The target is an HPr family phosphocarrier protein from Collinsella.

Target sequence: MIEFSHVISDAEGLHARPVALVASAVHPWESSVTVTCRGASTSARDLMGLMGLCARRGDELAVRVEGPDEEACAAALREVFTF

Starting nanobody, numbered sequentially along the chain: QVQLQESGGGLVAAGGSLRLSCAASGNISSINWMGWYRQAPGKERELVASILINGITTYADSVKGRFTISRDNAKNTVYLAMASLKPEDTAVYYCAAVSIDTVNFGPPPGSLEEYWGQGTQVTVSS

Binding is judged here from modelled interfaces, so structures and outcomes alike are computed rather than measured.

The first variant carries I100V and L112I in the binder's CDR3, where Ile100 rests on the target's Ala20 and Leu47, and Leu112 on its His27. The pair yields a binder predicted to grip less firmly than the starting design, which remains the reference. No reliable pose emerges, so the contacts cannot tell us which mutation is responsible.

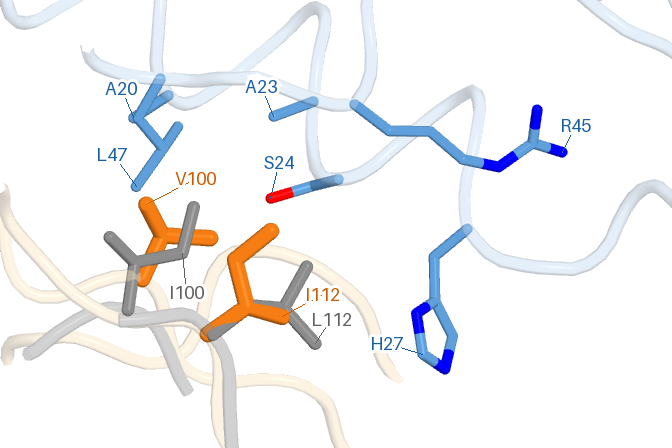
I100V and L112I, with old side chains in gray, new ones in orange and target residues, including Ala20, His27 and Leu47, in blue. Throughout, dashed lines are the polar contacts of just the one model drawn; a bond that most other predictions lack is treated as absent in the text.

W33I replaces the CDR1 tryptophan that lies against Pro28 in a target loop. The likely effect is that binding gets much weaker. The variant cannot be placed with confidence, but proline stacks well on aromatic rings, and isoleucine presumably cannot stand in for that flat face.

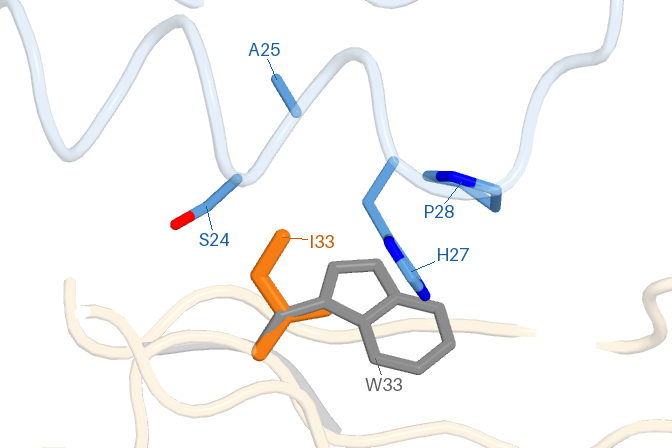
W33I laid onto the reference pose, beside target Ser24, Ala25, His27 and Pro28.

Next come N54T in CDR2 and E114W in CDR3. Asn54 touches the target's Leu21, while Glu114 sits against its His27 and hydrogen-bonds to it. This variant's predicted affinity sinks far below the reference. There is no dependable pose, and the bulky tryptophan, the branched threonine or both could be the cause.

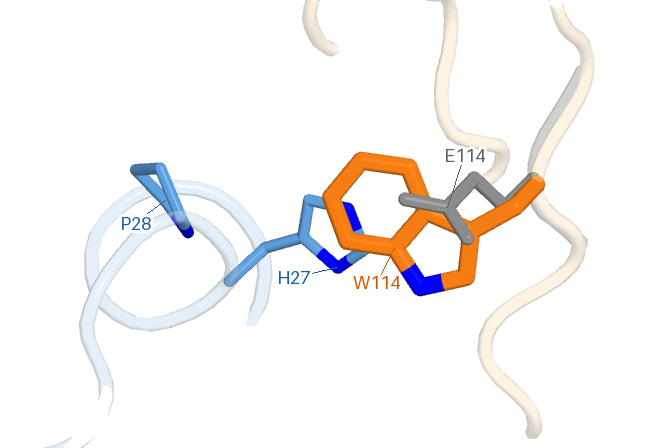
E114W laid onto the reference pose, with target His27 and Pro28.

T58H changes a CDR2 residue that meets the target's Trp29, and P108Y a CDR3 residue that meets its Met48. The pair is worth a look, because it is predicted to improve binding greatly, and it becomes the reference. Both new rings keep those partners, plausibly offering more surface to the indole and the methionine. The binder's Thr102 now reaches target Ala16 and Arg17, and its Pro109 reaches Ala16, although its framework Leu47 leaves Trp29. This variant alone cannot divide the credit.

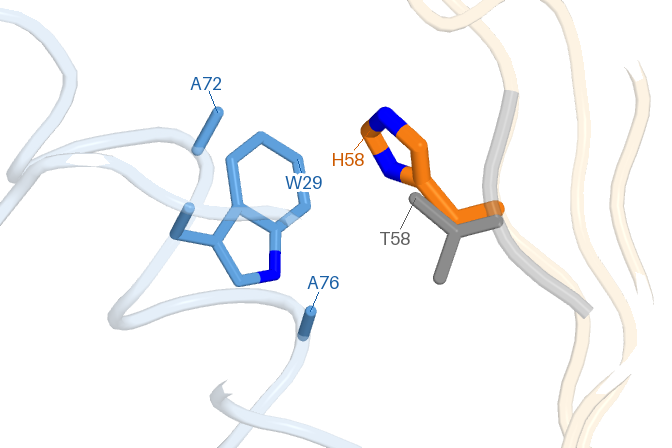
T58H with target Trp29, Ala72 and Ala76.

I56V and I100V each remove one carbon. Ile56 in CDR2 contacts the target's Glu79 and Val80, and Ile100 its Ala20 and Leu47. Carrying both, the binder is expected to be impaired relative to the reference. Val100 keeps its partners while Val56 loses Val80, which hints at position 56 without isolating it.

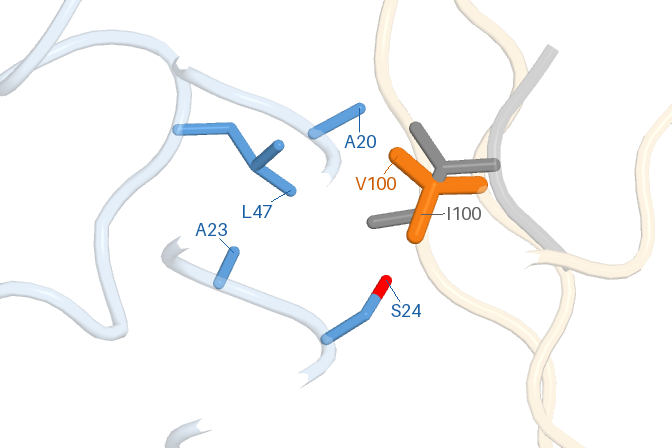
I100V with target Ala20, Ala23, Ser24 and Leu47.

P107L alters a CDR3 proline that only grazes the target's Ala16 and Met51. It yields a binder modelled to hold the target less firmly. Leucine comes into no better contact, and the binder's Thr102 loses target Ala16 and Arg17, so the proline may serve mainly to shape the loop.

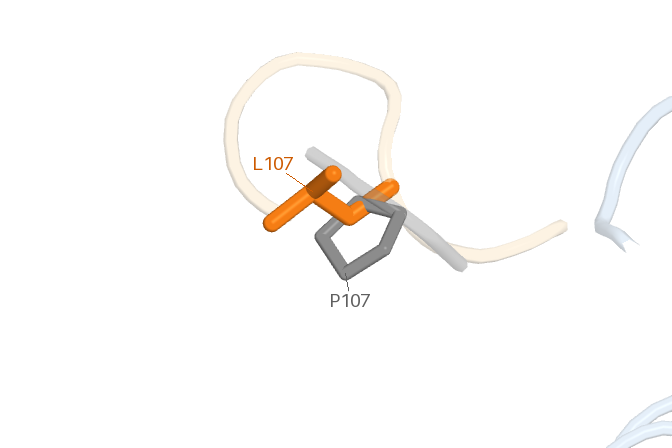
P107L, with no target residue close enough to be drawn.

Y108G strips away the CDR3 ring that leans on the target's Met48. The predicted effect is that binding gets much weaker. Glycine makes no lasting contact, and the binder's Thr102 loses target Arg17, though its Trp33 picks up Ser24. The tyrosine evidently matters, probably because it covers the methionine and leaves the loop less floppy than glycine does.

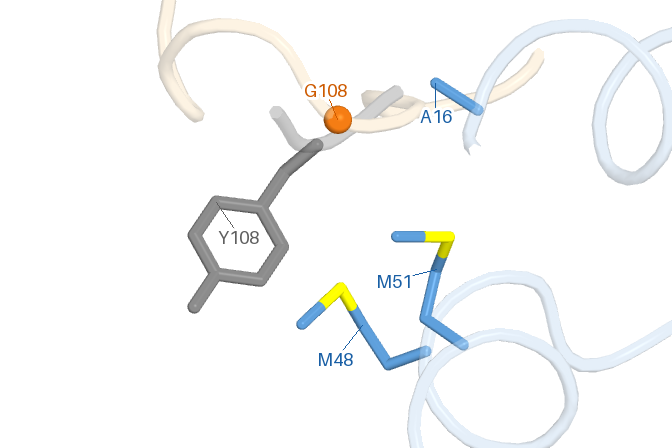
Y108G with target Ala16, Met48 and Met51.

I56F puts a ring in place of the CDR2 isoleucine that contacts the target's Glu79 and Val80. The variant's computed affinity rises above the reference, and the mutation is carried forward. Phe56 lies along a target helix at Ala75, Ala76 and Glu79, where the small alanines probably leave room for a flat side chain. The binder's Asn54 gains a hydrogen bond to the Glu79 backbone, and its Asn32 reaches target Ser24. Its Leu47 also shifts from target Pro28 to Trp29, and its Leu52 gives up Leu21 and Ser24.

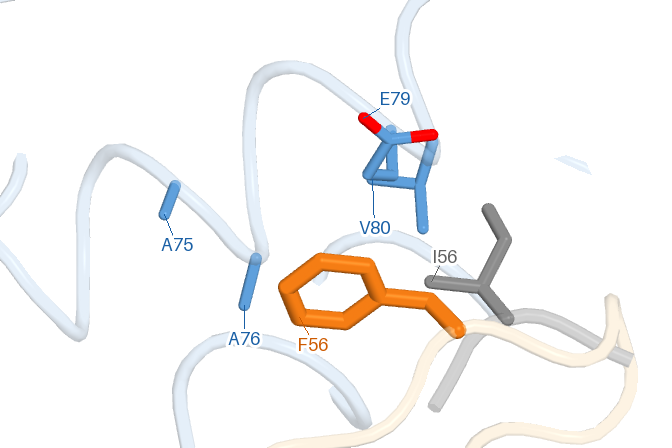
I56F with target Ala75, Ala76, Glu79 and Val80.

P107R brings a positive charge to the CDR3 position that skims the target's Ala16 and Met51. It deserves a look, because it is predicted to impair binding. Arginine stays just as peripheral, and while the binder's Pro109 gains target Val19, its Thr102 loses Ala16. As with leucine, removing the proline seems to disturb the loop.

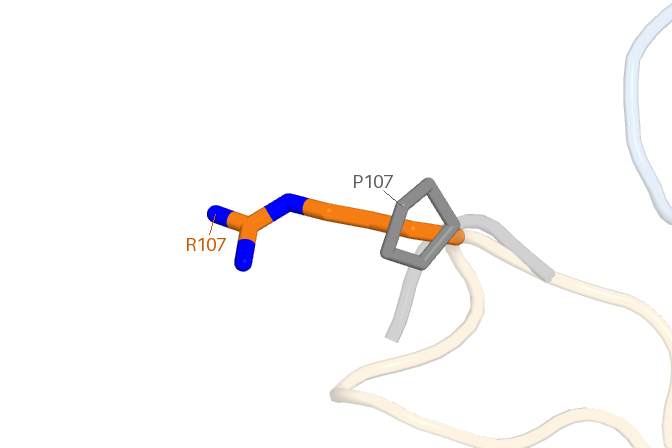
P107R, with no target residue near enough to be shown.

F56A removes the ring lying on the target's Ala75, Ala76 and Glu79, and P109T replaces a CDR3 proline nestled among its Ala16, Leu47, Met48 and Met51. Carrying both, the binder is severely impaired in predicted binding. It finds no convincing pose, perhaps because two separate nonpolar patches are disturbed at once.

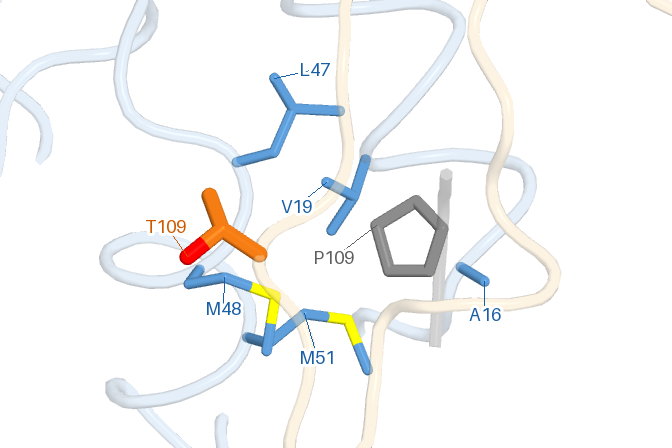
P109T laid onto the reference pose, among target Ala16, Val19, Leu47, Met48 and Met51.

P107R returns together with E114K. Pro107 brushes the target's Ala16 and Met51, and Glu114 hydrogen-bonds to its His27. The combination yields a binder expected to grip about as firmly as the reference, and it is not adopted. Arg107 remains marginal, and Lys114 touches His27 without the hydrogen bond. The binder's Trp33 gains His27 as its Leu112 loses it. Since P107R alone is unfavorable, the lysine appears to compensate, though the contacts do not show how.

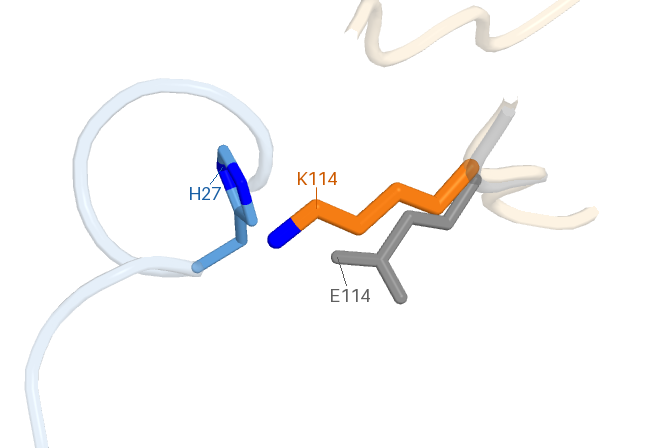
E114K beside target His27.

H58S shrinks the CDR2 histidine that sits against the target's Trp29. The likely effect is that binding gets far weaker. No trustworthy pose remains to inspect, but this single mutation points to His58 as important, presumably because serine is too small to cover the indole.

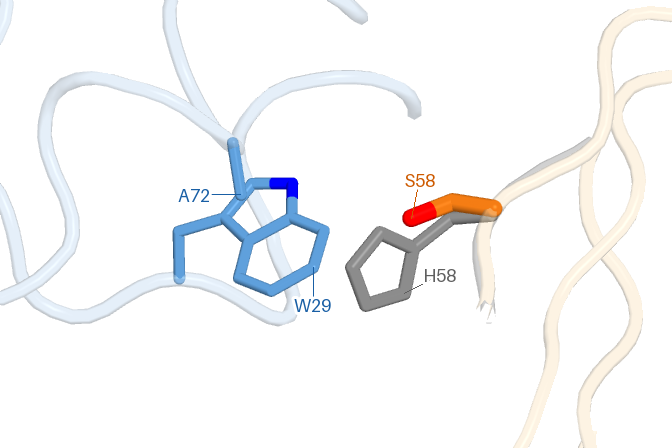
H58S laid onto the reference pose, with target Trp29 and Ala72.

H58T restores the original threonine in place of the histidine on target Trp29, while S111Y enlarges a CDR3 serine with no consistent target partner. The variant's affinity probably falls far below the reference, and the modelled pose is uncertain. Loss of the histidine ring would fit the serine result, but Tyr111 may carry its own cost.

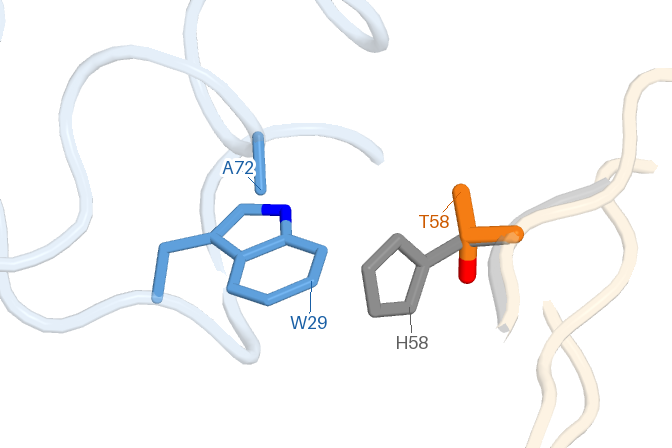
H58T laid onto the reference pose, with target Trp29 and Ala72.

I100V and L112I are now made in the current reference, where Ile100 still meets the target's Ala20 and Leu47, and Leu112 its His27. The pair merits a second look, because it is predicted to impair binding sharply. Again no clear pose forms. These conservative changes have now lost ground in two backgrounds, suggesting that exact shape matters at one or both positions.

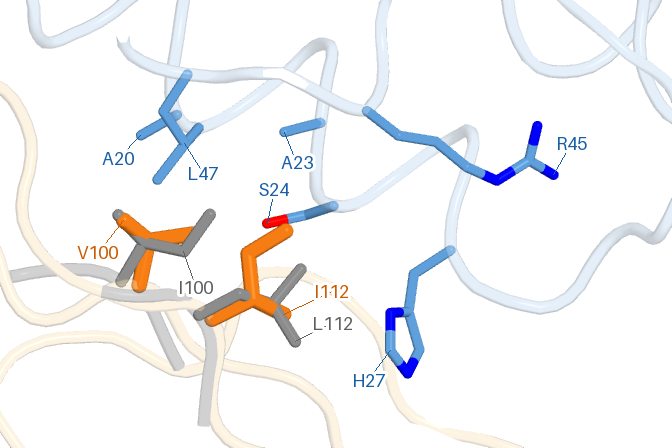
I100V and L112I, with target residues including Ala20, His27 and Leu47.

L52F enlarges a CDR2 leucine that rests on the target's Ala25. With it, the binder is computed to be heavily impaired in binding. Phe52 keeps Ala25 and adds target Val80, but the binder's Phe56 comes off Ala75 and Ala76, and its Asn32 off Ser24. The extra bulk seems to gain a contact by displacing more useful ones.

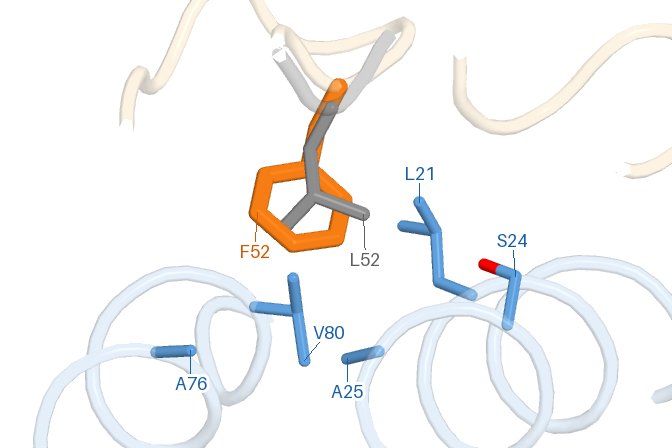
L52F with target Leu21, Ser24, Ala25, Ala76 and Val80.

F56G deletes the CDR2 side chain spanning the target's Ala75, Ala76 and Glu79. It yields a binder predicted to grip less firmly than the reference. Glycine scarcely reaches Glu79, while the binder's Asn54 regains target Leu21. This supports the idea that the ring helps by covering the helix.

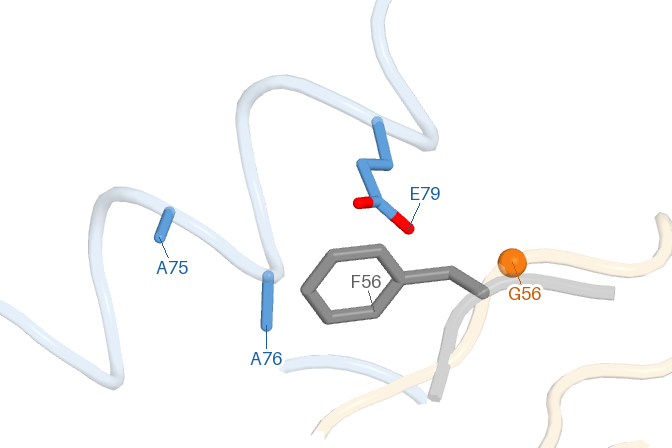
F56G with target Ala75, Ala76 and Glu79.

L112F swaps the CDR3 leucine against the target's His27 for an aromatic residue. The expected effect is that binding gets much weaker. Phe112 still meets His27, but the binder's Val98 loses target Ser24 and its Pro109 loses Ala16, even as its Trp33, Leu47 and Leu52 gain contacts. The larger ring may push CDR3 out of position.

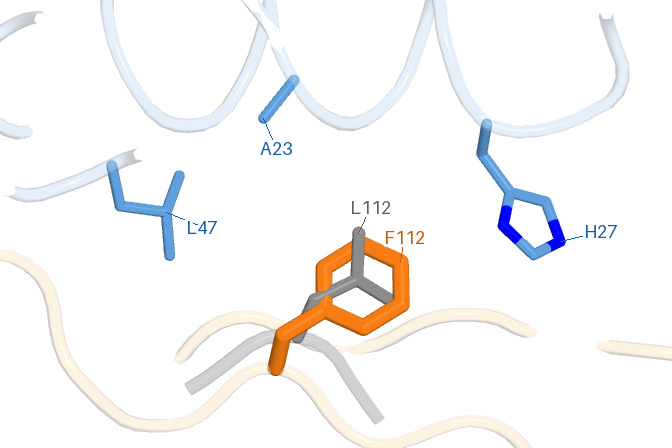
L112F with target Ala23, His27 and Leu47.

H58V replaces the histidine on the target's Trp29, and T102S takes a methyl from the CDR3 threonine on its Ala16 and Arg17. This variant's predicted affinity drops far below the reference. Val58 still touches Trp29, but Ser102 only brushes target Ala16, Arg17 and Ala20, and the binder's Asn54 loses its hydrogen bond to Glu79. Thinner packing at either site could be responsible.

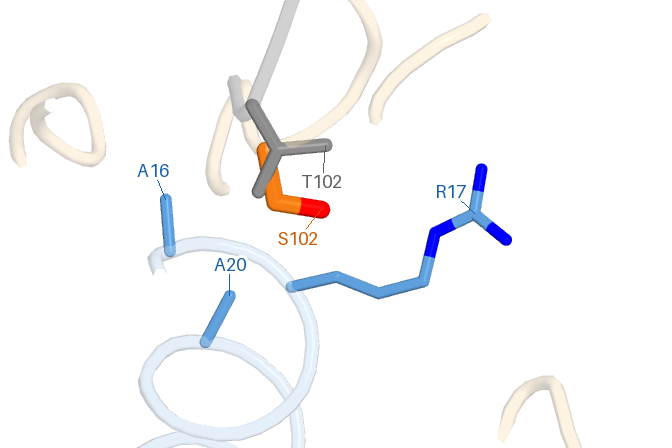
T102S with target Ala16, Arg17 and Ala20.

The best design overall carries I56F, T58H and P108Y. Its interface is modelled with confidence, and it is predicted to bind far better than the starting nanobody.

Final sequence: QVQLQESGGGLVAAGGSLRLSCAASGNISSINWMGWYRQAPGKERELVASILINGFTHYADSVKGRFTISRDNAKNTVYLAMASLKPEDTAVYYCAAVSIDTVNFGPYPGSLEEYWGQGTQVTVSS

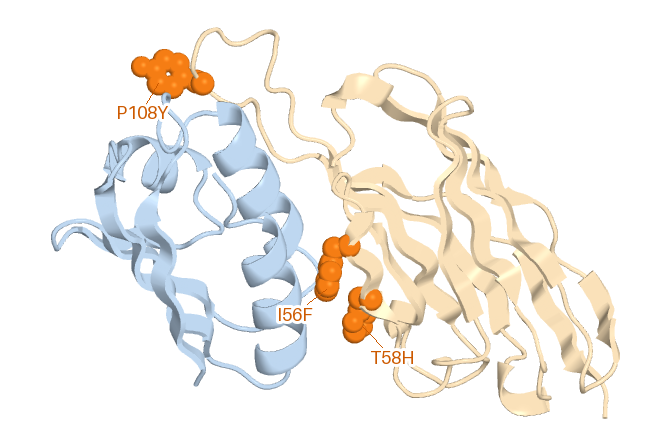
The final complex, with the target in pale blue, the binder in pale orange and the side chains changed by I56F, T58H and P108Y as orange spheres.

Against this target, the predictions favor rings at three binder positions: Phe56 along the target helix at Ala75, Ala76 and Glu79, His58 against its Trp29, and Tyr108 over its Met48 and Met51. Cutting back any one of them weakens predicted binding, as does replacing the binder's Trp33 on target Pro28 with isoleucine.

They also favor keeping CDR3 closely fitted, with Pro107 apparently shaping the loop and Leu112 on target His27. The binder's nonpolar Ile100 and Pro109 beside target Leu47, and its Thr102 on Ala16 and Arg17, look worth retaining too, though each is changed only in pairs. The hydrogen bond from its Glu114 appears dispensable in at least one combination. What the predictions discourage is trimming the rings, replacing Pro107 on its own, or putting phenylalanine at binder positions 52 and 112, where added bulk seems to unseat contacts elsewhere.